Biochemist: The target is a bacterial DUF4258 domain-containing protein: MYSAVLQRVRQKVRAGIYHLTQHAIEEMNHDDFFVEDLEHGIFSGKITERQKDLVTGEWKYVIIGNSTQKHKQIGVVLKEKHNVIIITVFWKVSK

The starting design is a 71-residue minibinder: SEEERRAEEREVRRRQQSLARDVLREYGLEDLYGEVLRLAVRIVREVPVEEAFVRFKRELAEKVRAALAAR

Modelled complex:
């Protein structure tokens, strides 16, 4: 369940030590997704899966967390191996 | 209402985030995104919502000016 990974990610995010890719910035602007949504998803959510980046061999982790908006969950895809790097953000419509 | 307050804050945050993207890209200062976005959040927490965007514009301009002077 990746609890150690999530704890390390949360520690760095609380300290403001993480990077946003240009792709993530554009998604945030396009989807009205803000830094506080990102951080809330990380602190309230769980890692639901991991994905192998076939180019680099690094693991990417998918976090799903709750949001303050009804019927929406927060999705974040990030790497943690060297630095916390936010790769993708998205809203997930909940049932 | 609380929902109206949240909506006003999100509108300010949308304007802050869009401005940050455009300005930092224009000046080649994209490395400042994280710092600037955290500044935007701090301002919305500490300043009345009706003043928050104007305050953010001023502080963003100061950061850009300082960064360009350091080159």
């Amino acid at each position: 369940m990746y609890s150690a990974v999530l704890q390390r990610v949360r520690q760095k995010v609380r300290a403001g030590i993480y990077h946003l890719t240009q792709h993530a910035i554009e998604e945030m602007n396009h989807d009205d997704f803000f830094v506080e949504d990102l951080e809330h998803g990380i602190f309230s959510g769980k890692i639901t899966e991991r994905q192998k980046d076939l180019v680099t061999g690094e693991w990417k982790y998918v976090i799903i967390g709750n949001s303050t908006q009804k019927h929406k969950q927060i999705g974040v895809v990030l790497k943690e191996k060297h630095n916390v790097i936010i790769i993708t953000v998205f809203w997930k419509v909940s049932k | 209402s609380e929902e109206e307050r949240r909506a006003e804050e999100r509108e300010v945050r949308r304007r802050q985030q869009s401005l940050a993207r455009d300005v930092l890209r224009e000046y080649g200062l994209e490395d400042l995104y994280g710092e600037v976005l955290r500044l935007a959040v701090r301002i919305v927490r500490e300043v009345p919502v009706e003043e928050a965007f104007v305050r953010f514009k001023r502080e963003l301009a100061e950061k850009v000016r300082a960064a360009l002077a350091a080159r």

Where do they meet?

Structural biologist: Binder helix 1 lies along target Ile25, Glu26, Met28, Asn29, the Asp32–Phe34 loop and Glu36. Helix 2 reaches target Gly16, Ile25 and Val35. Every structure and outcome here is computed, and none is measured.

Biochemist: What does Gln17Ser do to the binder?

Structural biologist: Gln17, on helix 1, hydrogen-bonds to the backbone of target Met28 and Phe33 and rests against Met28 and Phe34. Serine is predicted to be strongly deleterious. No reliable binding arrangement emerges, perhaps because serine cannot reach that backbone.

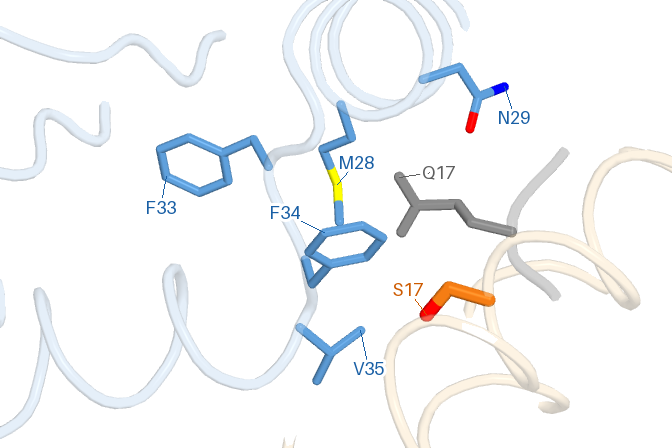
Gln17Ser, with the old side chain gray, the new one orange, and target Met28, Asn29, Phe33, Phe34 and Val35 blue. Here and below, any dashes link polar atoms that lie close in one sampled model; the text counts only contacts that most of the models share.

Biochemist: And Arg38Ile, on helix 2?

Structural biologist: Arg38 touches target Gly16. The edit is predicted to be neutral, so the start remains the incumbent. Isoleucine meets target Tyr18 and Leu20, but the binder shifts and Gln17 loses its bond to target Phe33, so gains and losses may cancel.

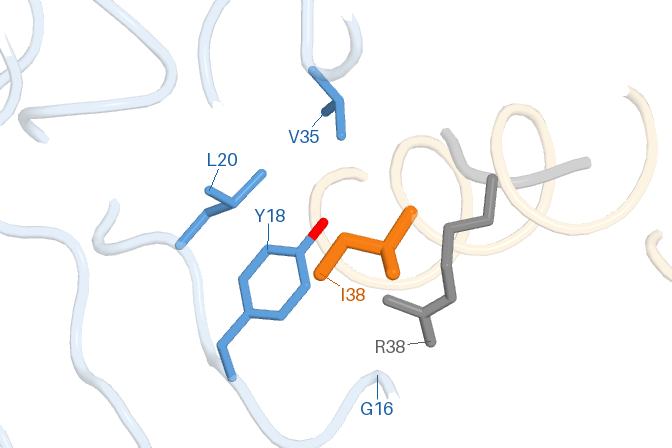
Arg38Ile with target Gly16, Tyr18, Leu20 and Val35.

Biochemist: What about Arg14Asn with Arg38Tyr?

Structural biologist: Binder Arg14 forms a salt bridge with target Asp32 and leans on Phe34, while Arg38 meets target Gly16. The calculation strongly disfavors the pair. It yields no dependable placement, and neither edit can be blamed separately.

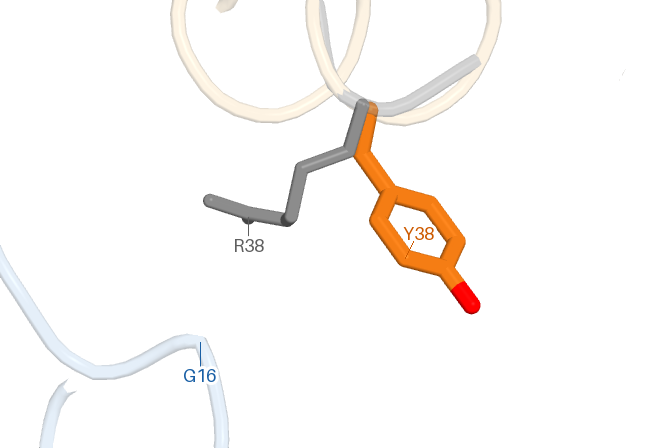
Arg38Tyr, overlaid on the earlier pose, with target Gly16.

Biochemist: And Arg14Val alone?

Structural biologist: This replaces the same arginine beside target Asp32 and Phe34, and is predicted to be deleterious. The docking becomes uncertain; a short, uncharged side chain probably serves that acidic loop poorly.

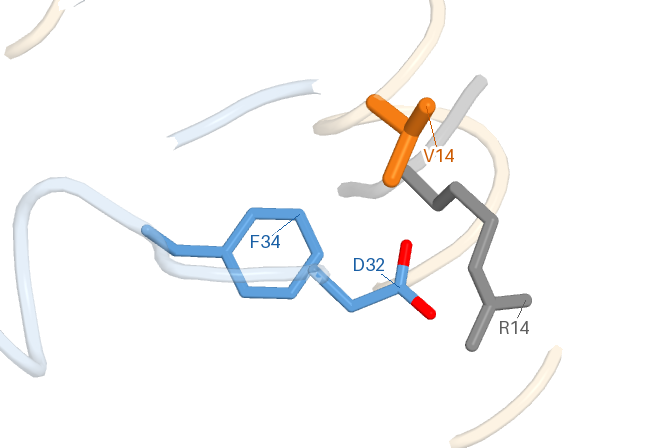
Arg14Val with target Asp32 and Phe34.

Biochemist: How does Val41Leu fare?

Structural biologist: Val41, on helix 2, only grazes target Glu36. Leucine is strongly favored, and this design becomes the incumbent. It settles against target Val35 and Glu36, suggesting that its extra length closes a gap. Binder Ser18 also gains a hydrogen bond to target Asn29.

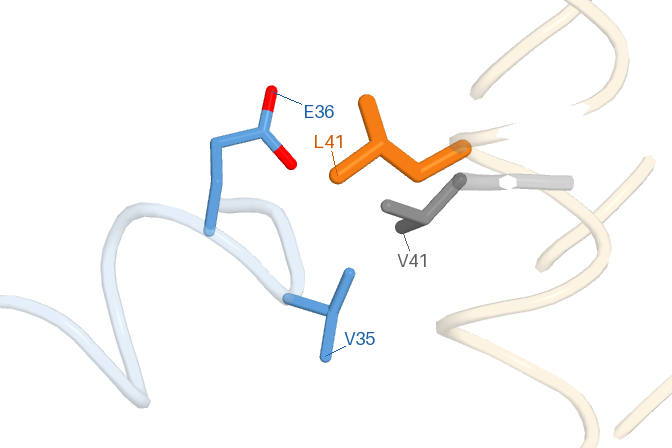
Val41Leu with target Val35 and Glu36.

Biochemist: What about Arg10Leu plus Arg13Gly?

Structural biologist: On helix 1, Arg10 pairs with target Asp32, while Arg13 pairs with target Glu36 and covers Phe34. Together the edits are predicted to be highly deleterious. No convincing complex forms. Lost charge pairing or a helix loosened by glycine could be responsible.

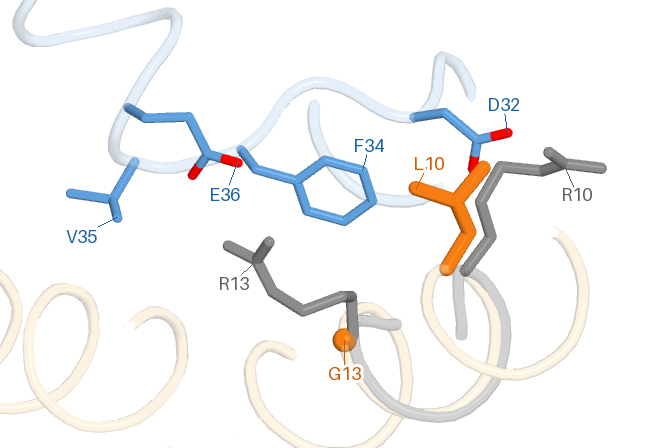
Arg10Leu and Arg13Gly, overlaid on the earlier pose, with target Asp32, Phe34, Val35 and Glu36.

Biochemist: And Arg13Met?

Structural biologist: Arg13 again starts against target Phe34 and Glu36. Methionine is predicted to be beneficial and is carried forward. It touches both residues, and the binder shifts so that Arg6 and Arg10 pair with target Glu36, although binder Arg14 loses its salt bridge. Packing may suffice here when neighbors supply the charge.

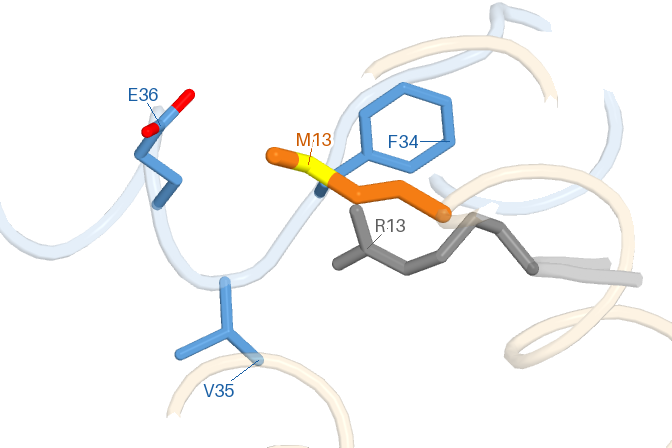
Arg13Met with target Phe34, Val35 and Glu36.

Biochemist: What does Gln17Ser do in this incumbent?

Structural biologist: Gln17 still bonds to the backbone of target Met28 and Phe33, and contacts Asn29 and Phe34. The calculation strongly disfavors serine. Only the Phe34 contact survives, which supports the idea that reach matters.

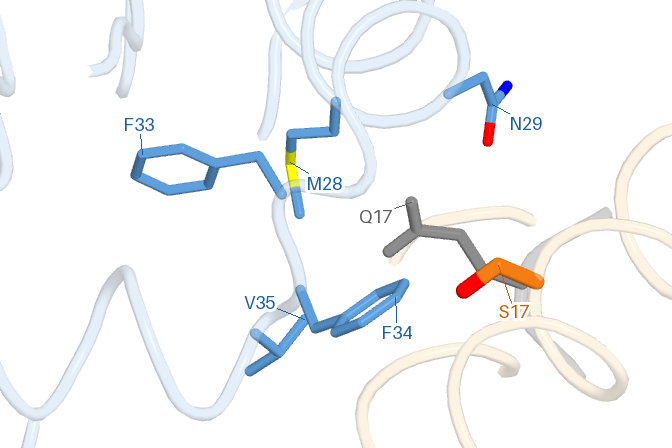
Gln17Ser with target Met28, Asn29, Phe33, Phe34 and Val35.

Biochemist: And Tyr33Trp?

Structural biologist: Tyr33, on helix 2, lies against target Ile25. Tryptophan is predicted to be markedly deleterious. It adds a hydrogen bond to that residue's backbone and contact with target Asn29, but the binder moves, and Arg6 and Arg10 lose interactions. The larger ring may disturb the wider fit.

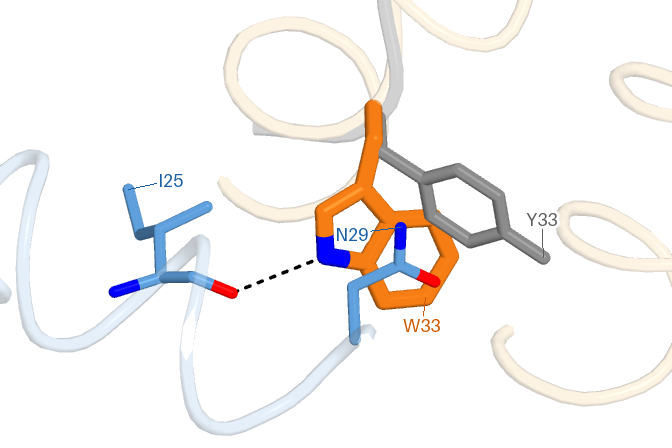
Tyr33Trp, with the old binder overlaid on the new pose, beside target Ile25 and Asn29.

Biochemist: How about Gln17Leu with Leu41Ala?

Structural biologist: Gln17 holds the target backbone at Met28 and Phe33, and Leu41 covers target Val35 and Glu36. This design is heavily disfavored, with no trustworthy placement. Leucine's side chain cannot hydrogen-bond and alanine has little reach, so either edit could contribute.

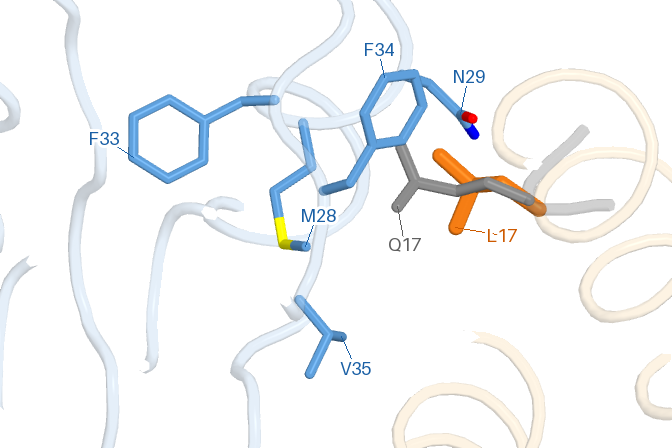
Gln17Leu with target Met28, Asn29, Phe33, Phe34 and Val35.

Biochemist: And Gln17Phe by itself?

Structural biologist: Besides its backbone bonds, Gln17 contacts target Met28, Asn29 and Phe34. The edit is predicted to be strongly deleterious. Phenylalanine keeps those neighbors but loses the bonds, implying that packing alone is insufficient here.

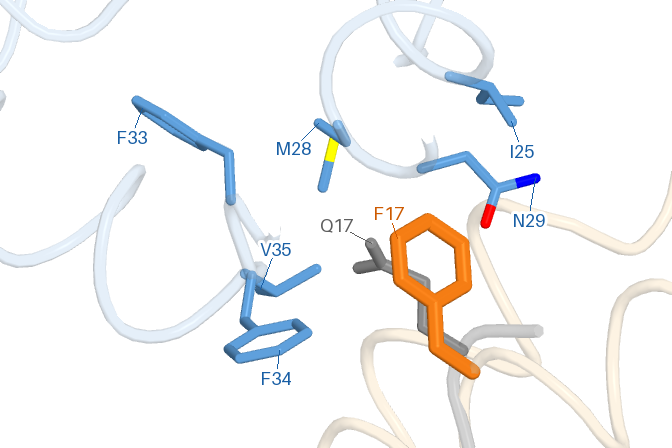
Gln17Phe with target Ile25, Met28, Asn29 and Phe33 to Val35.

Biochemist: What happens with Gly34Val?

Structural biologist: Binder Gly34, on helix 2, scarcely reaches target Leu20. The calculation favors valine, which joins the incumbent. It nestles against target Gly16, Tyr18 and Leu20, probably filling space that glycine leaves empty beside this loop.

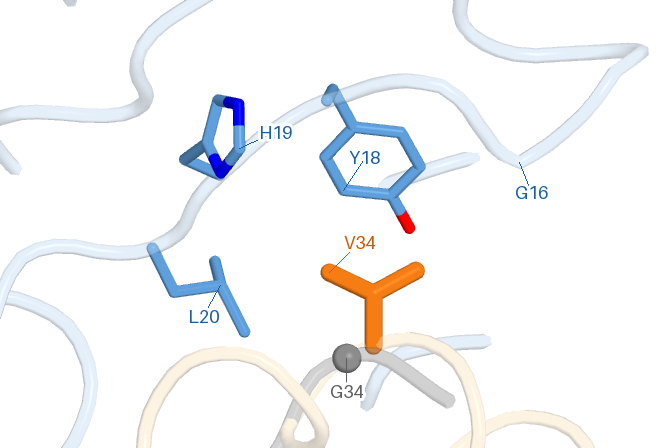
Gly34Val with target Gly16, Tyr18, His19 and Leu20.

Biochemist: And Val54Glu?

Structural biologist: Val54, on helix 3, has no lasting contact with the target. The edit is predicted to be neutral and is not kept. Glutamate finds no steady partner either, presumably because it lies outside the interface.

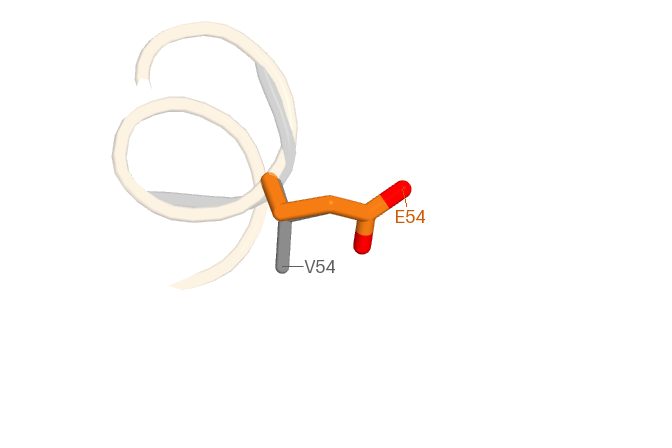
Val54Glu, with no target residue close enough to draw.

Biochemist: What about Arg38Phe?

Structural biologist: In this incumbent, Arg38 hydrogen-bonds to the backbone of target Val13 and Arg14 and pairs with target Glu39. Phenylalanine is strongly disfavored. The binder docks differently, with the ring on target Ile25, plausibly because it has lost a polar anchor that Arg38 does not yet provide in the starting design.

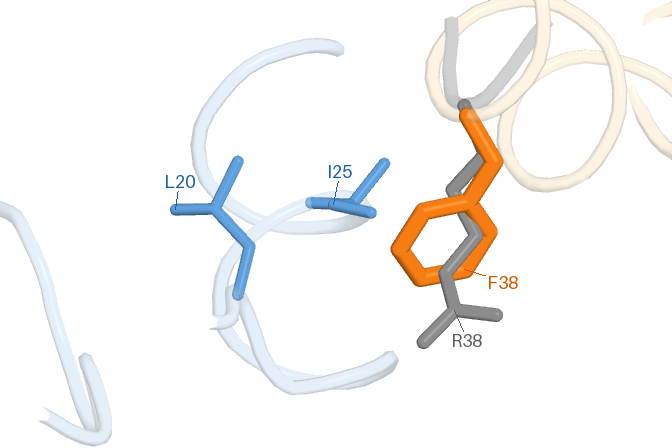
Arg38Phe, with the old binder overlaid on the new pose, beside target Leu20 and Ile25.

Biochemist: And Leu37Gly?

Structural biologist: Leu37, on helix 2, rests on target Val35. The prediction is neutral, and leucine stays. Glycine hardly meets Val35, but binder Tyr33 picks up target Leu20 and Met13 regains target Glu36, which may compensate.

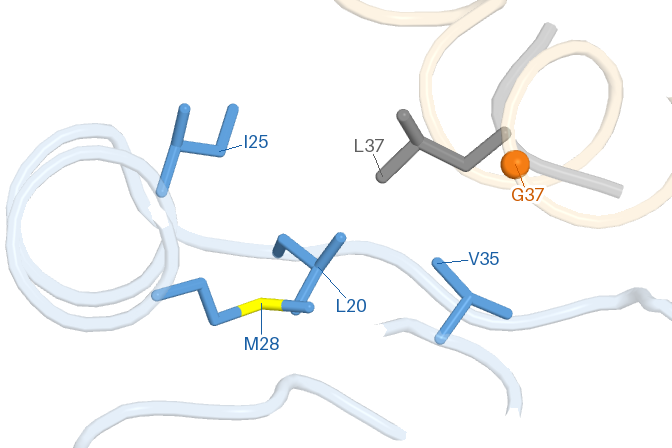
Leu37Gly with target Leu20, Ile25, Met28 and Val35.

Biochemist: How do Gln17His and Val34Thr fare together?

Structural biologist: Gln17 bonds to the backbone of target Met28 and Phe33, while Val34 contacts target Gly16, Tyr18 and Leu20. The pair is predicted to be beneficial, and both enter the incumbent. Histidine lies on target Phe34 and bonds to the backbone of Val35; threonine touches target Tyr18 and bonds to its backbone. Either bond might help, but this design cannot separate them.

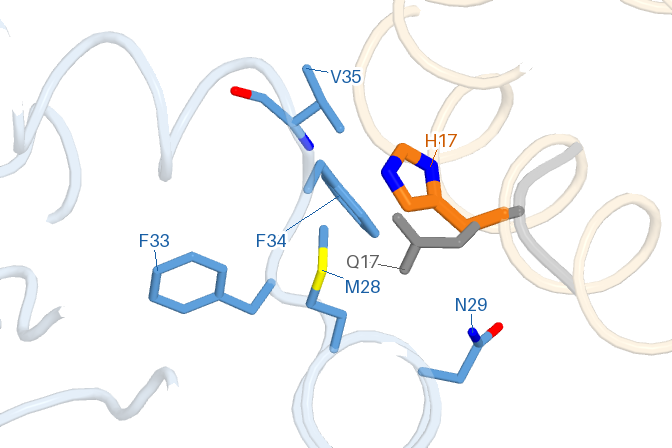
Gln17His with target Met28, Asn29, Phe33, Phe34 and Val35.

Biochemist: What about Arg38Asp?

Structural biologist: Arg38 retains its bonds to target Val13, Arg14 and Glu39, and also touches Gly16 and Tyr18. The calculation strongly disfavors aspartate. No credible pose results, probably because it is too short, cannot donate those hydrogen bonds and repels target Glu39.

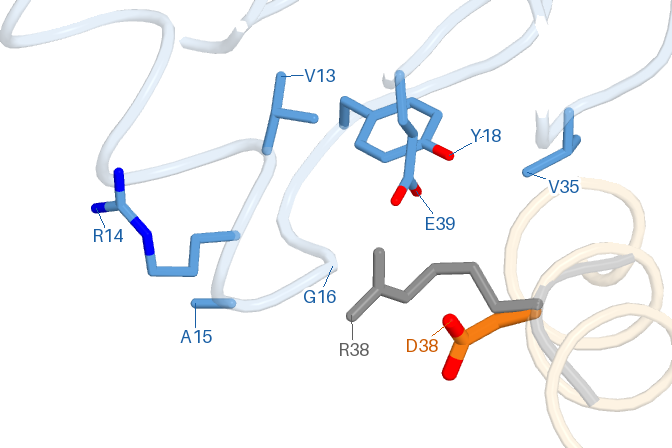
Arg38Asp, overlaid on the earlier pose, with target Val13 to Gly16, Tyr18, Val35 and Glu39.

Biochemist: And Thr34Val?

Structural biologist: Thr34 touches target Tyr18 and bonds to its backbone. Reverting is predicted to be neutral, so threonine stays. Valine trades that bond for packing across target Tyr18, His19 and Leu20. This suggests that His17 accounts for most of the earlier pair's gain.

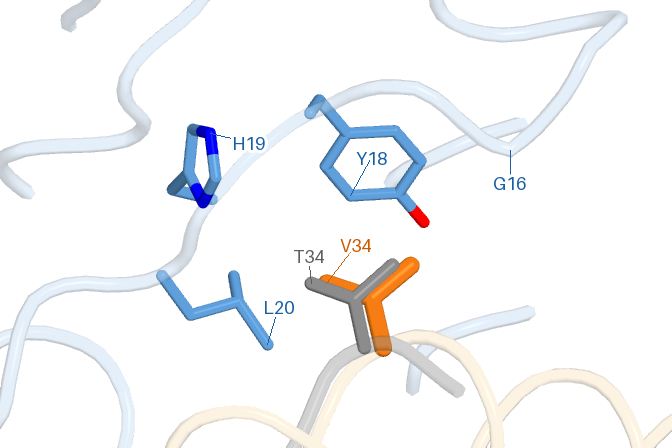
Thr34Val with target Gly16, Tyr18, His19 and Leu20.

Biochemist: Which design is best overall?

Structural biologist: The one carrying Arg13Met, Gln17His, Gly34Thr and Val41Leu. It is strongly favored over the start, and its interface is predicted with confidence: SEEERRAEEREVMRRQHSLARDVLREYGLEDLYTEVLRLALRIVREVPVEEAFVRFKRELAEKVRAALAAR

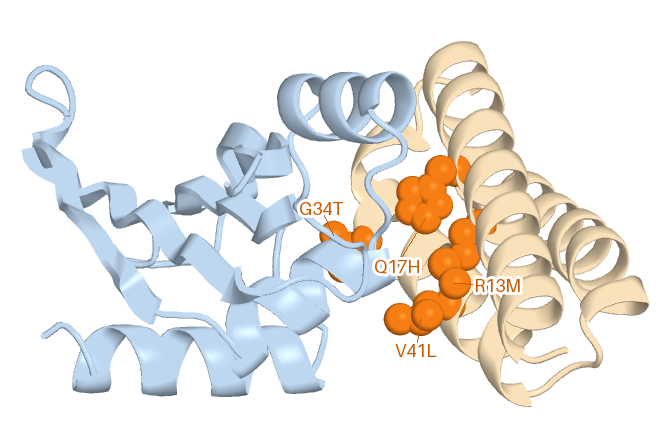
The final complex, with the target pale blue, the binder pale orange and side chains that differ from the start as orange spheres.

Biochemist: What does this target want from a binder?

Structural biologist: On helix 1, the predictions favor a polar side chain at position 17 that reaches the target backbone around Phe34, with histidine apparently ahead of glutamine. They also favor methionine at 13 against target Phe34, with arginines at 10 and 14 facing the acidic residues around it.

On helix 2, they favor leucine at 41 near target Glu36, threonine or valine at 34 against target Tyr18, and arginine at 38 engaging the target backbone and Glu39. Binder positions 37 and 54 tolerate the edits tried.

The predictions argue against serine or phenylalanine at 17, valine at 14, tryptophan at 33, and phenylalanine or aspartate at 38. Added bulk seems to help where it fills a gap, but not where it displaces the binder or costs it a polar anchor.